# Designing a minibinder against a bacterial toxin

The target is a bacterial toxin. Its binding site spans helices, strands and loops, mixing positively charged side chains with aromatic ones.

Target sequence: MVKRIEYSKEKDEWLRKKRNISFQDVIEKIEKGEIISDQPHPNKERYSNQRIYVLFLNNYVYVVPYIETEKKIFLKTVYPNRKFTKQYLKGGKNEKEKI

The starting design is a helical minibinder of 94 residues: MAREYRFPPHDDNDILFAFDKEVSGMGSEKALEVMREILEAGKSIESVSTLRFLLELLDILADYVERQNPSYEPEADRLVDAFEAILRERERRQ

The predicted pose of the binder on its target:
């Protein structure tokens, strides 16, 4: 079953203006399966029942918290992750890290 | 189907987004000052979930500072590394 992917239009406009990325860029990565990770949110107490996508976009690694129901996925926000970007760009010297 | 949907309730993701917007106009010196304040605050925080959230804020600041002025990378690294050490110690207590 294909779920609808939703997001805040206001956040999308800010991301396009200030970070030159968009939720549409994220959706394209998700639909193509081009994601580094899809995992439960590491901070379960603060973000119960949330997951994150980790993906590479515009030469940077982004984290995308999301909420999933039976019929839809809601992308909460998109923010860069400096640590993951540095690890990813090092070319995988840490062979145990998932990309 | 009609496009009538409701956003999920406001949570800390909305706080992260608002913080990112605030940081974008902050200037690198002020952002470094805030990073130092977060590190200091972390020393007295025991909650792992709170420390993990503060690390998300700290990573946003570090990314901004480095993009604004690459010469600040070593100091941003030191501040982030120091905070992560606090977090890892608290995690080991759990």

All structures and shifts in binding described here are a computer model's predictions, not measurements. Each mutant is built on and compared with the template, the best design so far.

## The binder's helices 1 and 3

How does F17L/R67E affect the starting design? This mutant is far less likely to bind, by the model. In helix 1, L17 still touches the target's K11 and W14, but without an aromatic ring. In helix 3, E67 ends a like-charge approach to the target's R19 but loses contact with its Y60. The smaller side chain may cover W14 less well, though neither change is tested alone.

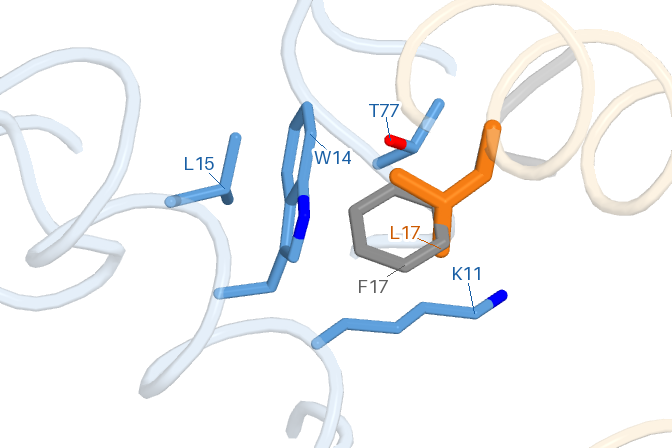
F17L is shown near the target's K11, W14 and L15, with the old side chain gray, the new one orange and target residues blue. Dashes in these pictures mark polar contacts in a single prediction; a bond that most other predictions lack is treated as absent in the text.

What follows from D12P/T50E? The pair is expected to enhance affinity and becomes the template. P12 gives up a salt bridge to the target's R46 while still resting against R46 and Y47. In helix 3, E50 takes up that charge pairing, where threonine offered a hydrogen bond. Proline may also steady the start of helix 1.

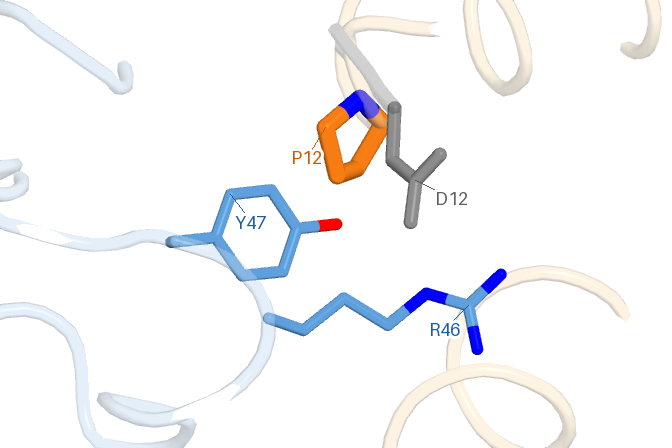
D12P is shown with the target's R46 and Y47.

What about N13S/K21Q, both in helix 1? The model makes this mutant more likely to bind, and it is carried forward. S13 keeps the hydrogen bond to the target's Q50 and contact with P65 and K76, but leaves Y47 and T77. Q21 lies against the target's W14 as lysine did. Removing a positive charge near a basic surface may help.

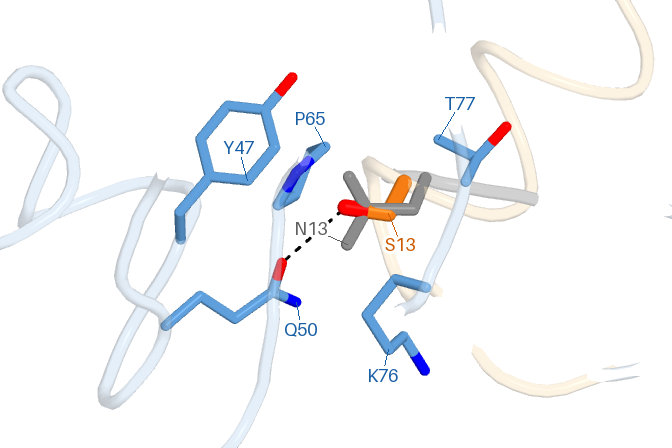
N13S is shown among the target's Y47, Q50, P65, K76 and T77.

## The binder's helix 4 and nearby positions

What does V80G do on its own? It is expected to enhance affinity, so it joins the template. Valine only grazed the target's R82, whereas G80 hydrogen-bonds to it through the backbone. Removing the side chain probably lets the arginine approach. Farther away, the binder's F17 gains contact with the target's L15, and its E56 with Y79.

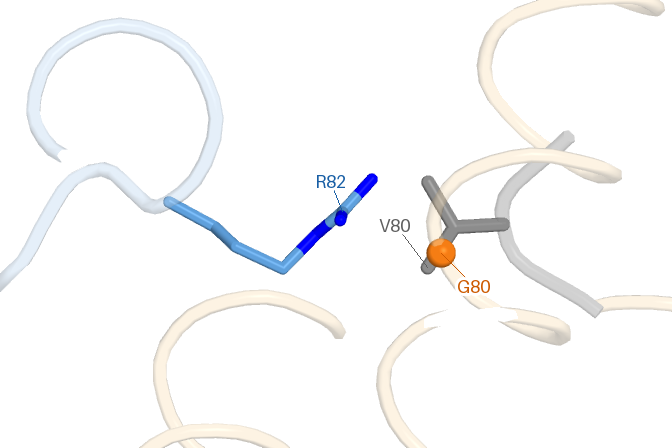
V80G is shown beside the target's R82.

How does R67S/E84D compare? Expected affinity is about the same, and the template stands. S67 removes the like charge near the target's R19, along with a hydrogen bond to its Y62. D84 forms a salt bridge with the target's K83, which glutamate scarcely reached. These seemingly favorable adjustments bring no net gain.

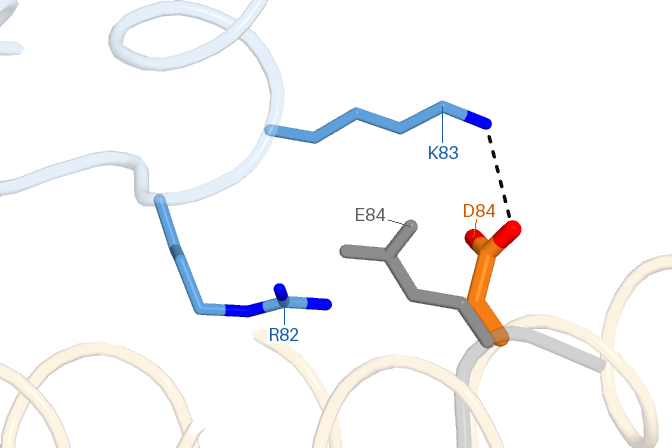
E84D is shown with the target's R82 and K83.

## Around the target's W14 and Y47

What happens with D20W/Q21W in helix 1? A large reduction in affinity is expected, and the pair is dropped. W20 spreads across the target's W14, L15, R19, Y79 and P80 but cannot keep the salt bridge to R19, while W21 stays against W14. The binder's E56 and I60 lose the target's Y79, suggesting that the added bulk crowds helix 3 away.

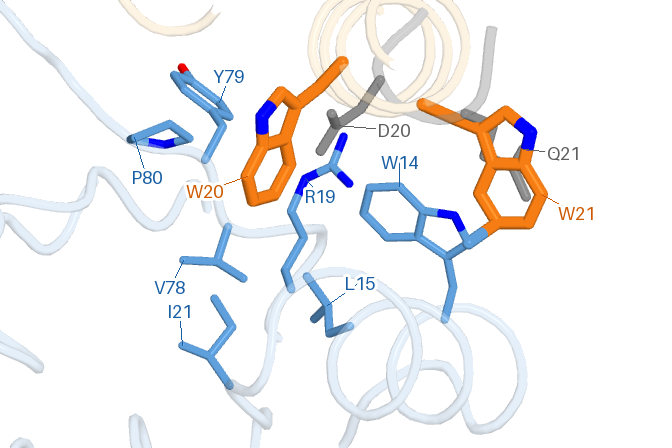
D20W/Q21W is shown near the target's W14, L15, R19, Y79 and P80.

How does F53Q fare in helix 3? By the model, it is less likely to bind and is set aside. Phenylalanine lay against the target's R46 and Y47. Glutamine hydrogen-bonds to R46 but leaves Y47, and the binder's D11 and S13 lose their hydrogen bonds to the target's Q50. The ring apparently supports this region better than a polar group.

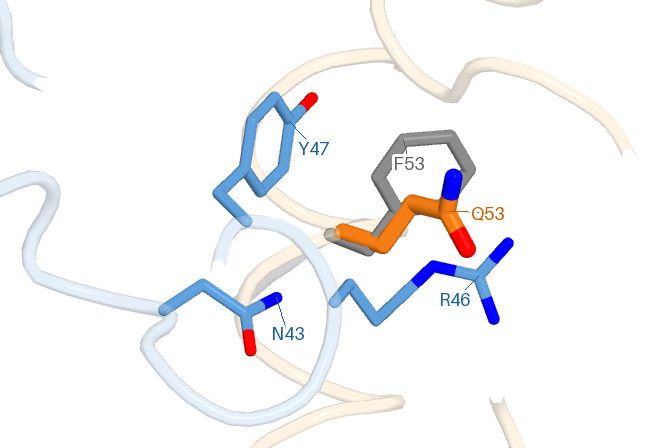
F53Q is shown with the target's N43, R46 and Y47.

What is the effect of S13H/D14E? The pair is expected to reduce affinity and is not kept. H13 adds contact with the target's Y47 and T77 and a hydrogen bond to K76, while E14 retains the salt bridge to K11. However, the binder's D11 loses its bond to the target's Q50, and its F17 leaves L15. The larger side chains may displace their neighbors.

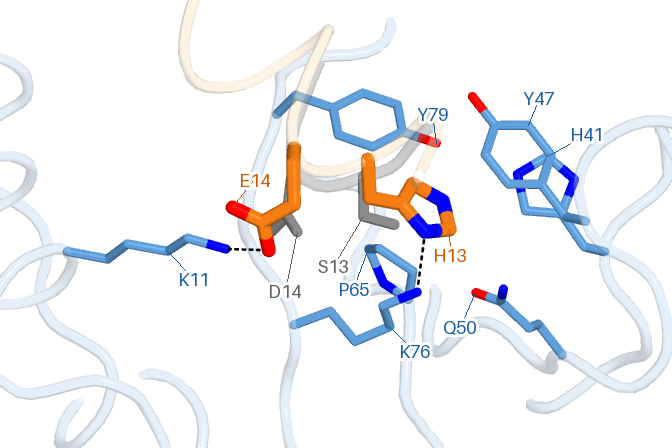
S13H/D14E is shown near the target's K11, Y47, Q50, P65 and K76.

Where does S24D/D63N lead? This mutant is more likely to bind, by the model, and becomes the template. In the loop after helix 1, serine touched only the target's W14, and D24 adds salt bridges to K18 and R19. In helix 3, N63 surrenders its own bridge to R19 but stays against the target's P80. The acid seems better placed at 24, though the changes are not separated.

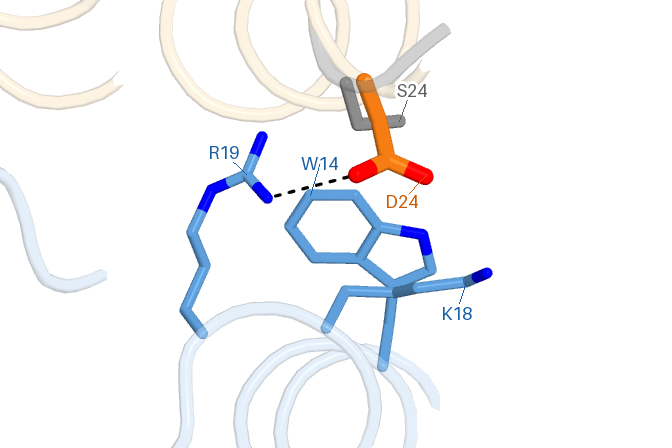
S24D is shown with the target's W14, K18 and R19.

What does Q21Y/R67A bring? The model finds it about as likely to bind as the template, which stays. Y21 meets the target's W14 just as glutamine did, and A67 removes the like charge near R19 without making a lasting contact. Since a ring seems tolerated at 21, the earlier double-tryptophan loss may owe more to position 20.

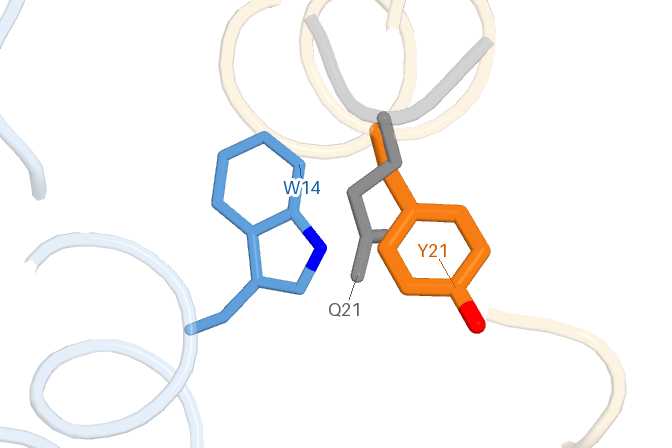
Q21Y is shown beside the target's W14.

And D20G alone? It leaves expected affinity essentially unchanged and is not adopted. Glycine loses the contact with the target's W14 and the salt bridge to R19, but preserves the backbone hydrogen bond to R19. With the binder's D24 also pairing with that arginine, the acid at 20 may be dispensable.

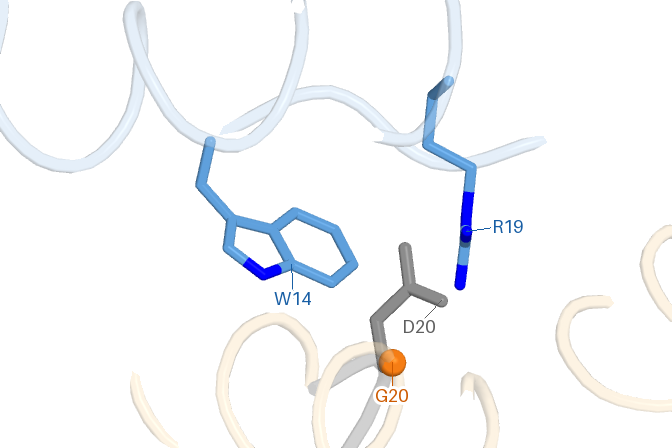
D20G is shown with the target's W14 and R19.

## The binder's helix 3 and its flanks

How does the design respond to E50N/I60W? It becomes much less likely to bind, by the model, so the template is retained. N50 trades the salt bridge with the target's R46 for a hydrogen bond. W60 reaches beyond the target's Y79 to R19 and P80, while the binder's D20 loses its backbone bond to R19. Lost charge pairing, crowding or both could be responsible.

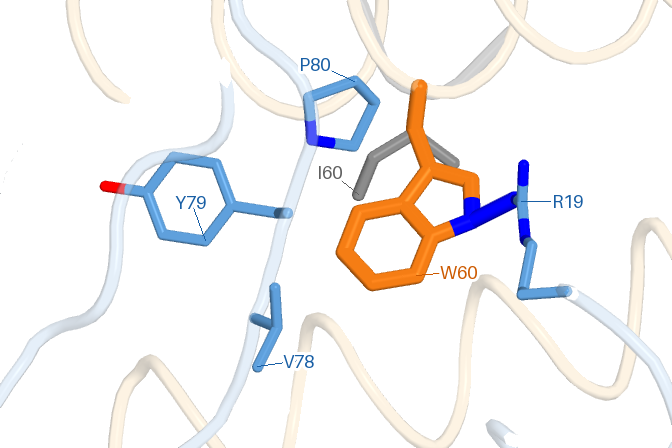
I60W is shown among the target's R19, V78, Y79 and P80.

What comes of F53Q/R67Y? The pair is expected to reduce affinity sharply and is discarded. The model cannot place this binder reliably, so its new contacts are unknown. Losing the ring that lay against the target's R46 and Y47 was already unfavorable on an earlier template. Tyrosine at 67, where arginine sat near the target's R19, may add to the cost.

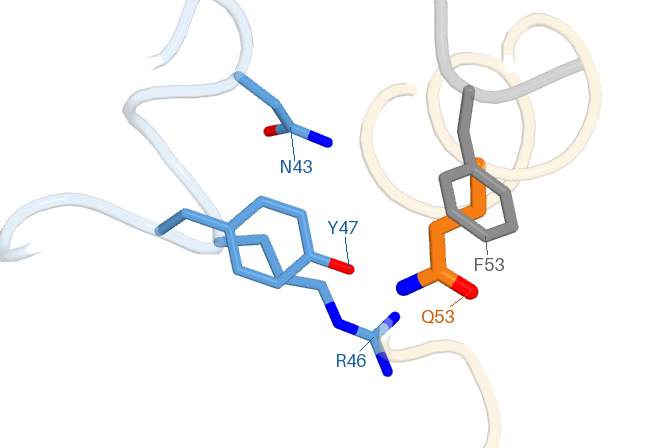
F53Q is shown with the target's N43, R46 and Y47.

Does N69D/E84D alter the prediction? Affinity is expected to stay about level, and the template remains. Loop position 69 makes no lasting contact with either side chain. In helix 4 of this template, glutamate already pairs with the target's K83, and aspartate does the same, so either acid appears to serve.

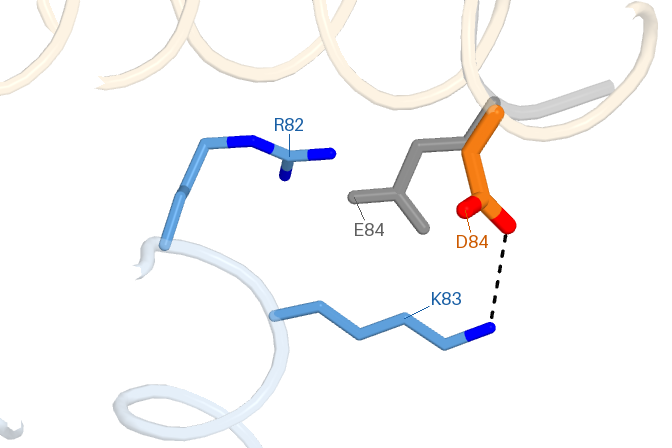
E84D is shown near the target's R82 and K83.

How about F53P/E84R? By the model, this mutant is far less likely to bind, and it goes no further. P53 touches the target's R46 but loses Y47, and proline may distort helix 3. R84 replaces the salt bridge to the target's K83 with a like charge that hardly reaches it. The binder shifts position, and its S49 loses its hydrogen bonds to the target's N43.

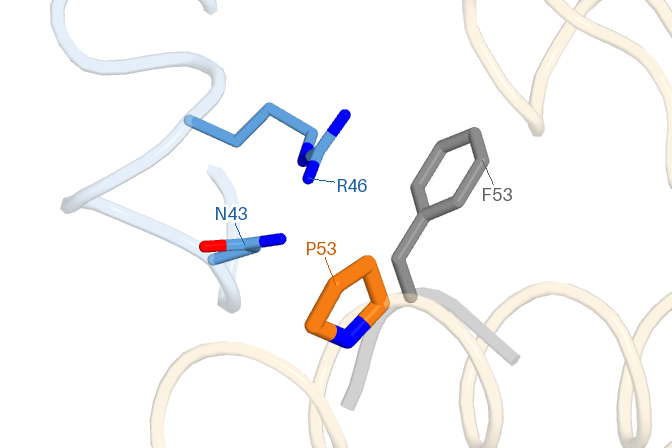
F53P is shown near the target's N43 and R46, with the old binder laid onto the new pose.

What do the helix 1 changes L16V/A18E do? They make little difference to expected affinity and are left out. V16 rests on the target's Y79 as leucine did, so a smaller hydrophobic side chain seems sufficient. Position 18 has no lasting contact with the target before or after.

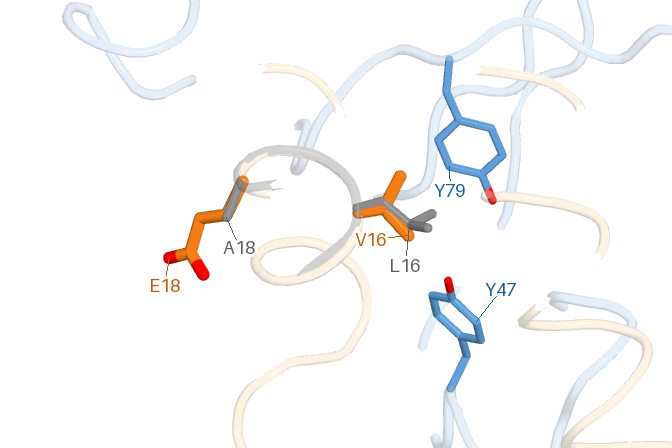
L16V/A18E is shown with the target's Y47 and Y79.

## The assembled interface

The best design carries D12P/N13S/K21Q/S24D/T50E/D63N/V80G. By the model, it is far more likely to bind than the starting design, and its interface is predicted with confidence.

Its sequence: MAREYRFPPHDPSDILFAFDQEVDGMGSEKALEVMREILEAGKSIESVSELRFLLELLDILANYVERQNPSYEPEADRLGDAFEAILRERERRQ

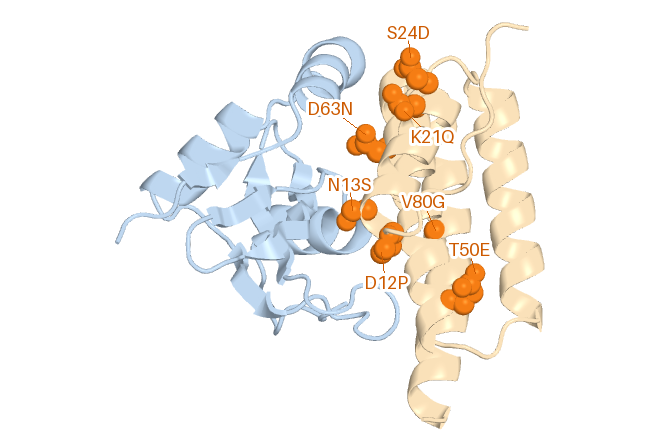
The final complex shows the target in pale blue and the binder in pale orange, with side chains that differ from the start as orange spheres.

## What this target wants

The predictions favor acids placed against the target's basic residues: binder D24 at K18 and R19, and E50 at R46, each introduced alongside another change. The binder's D11 and D14 pair with the target's K76 and K11, and its helix 4 acids with R82, K83 and K86. Glycine is favored at binder position 80, where the backbone meets the target's R82.

The predictions also favor phenylalanine at binder position 53, against the target's R46 and Y47, and probably at 17, against W14. Proline at 12, a small polar residue at 13 and modest hydrophobic side chains at 16 and 60 suit the modelled interface.

Glutamine at binder position 53 is disfavored on its own. Evidence from paired changes also cautions against proline at 53, tryptophan at 20 or 60, histidine at 13 and arginine at 84. In these predictions, extra contacts do not pay when bulk disturbs the interactions around them.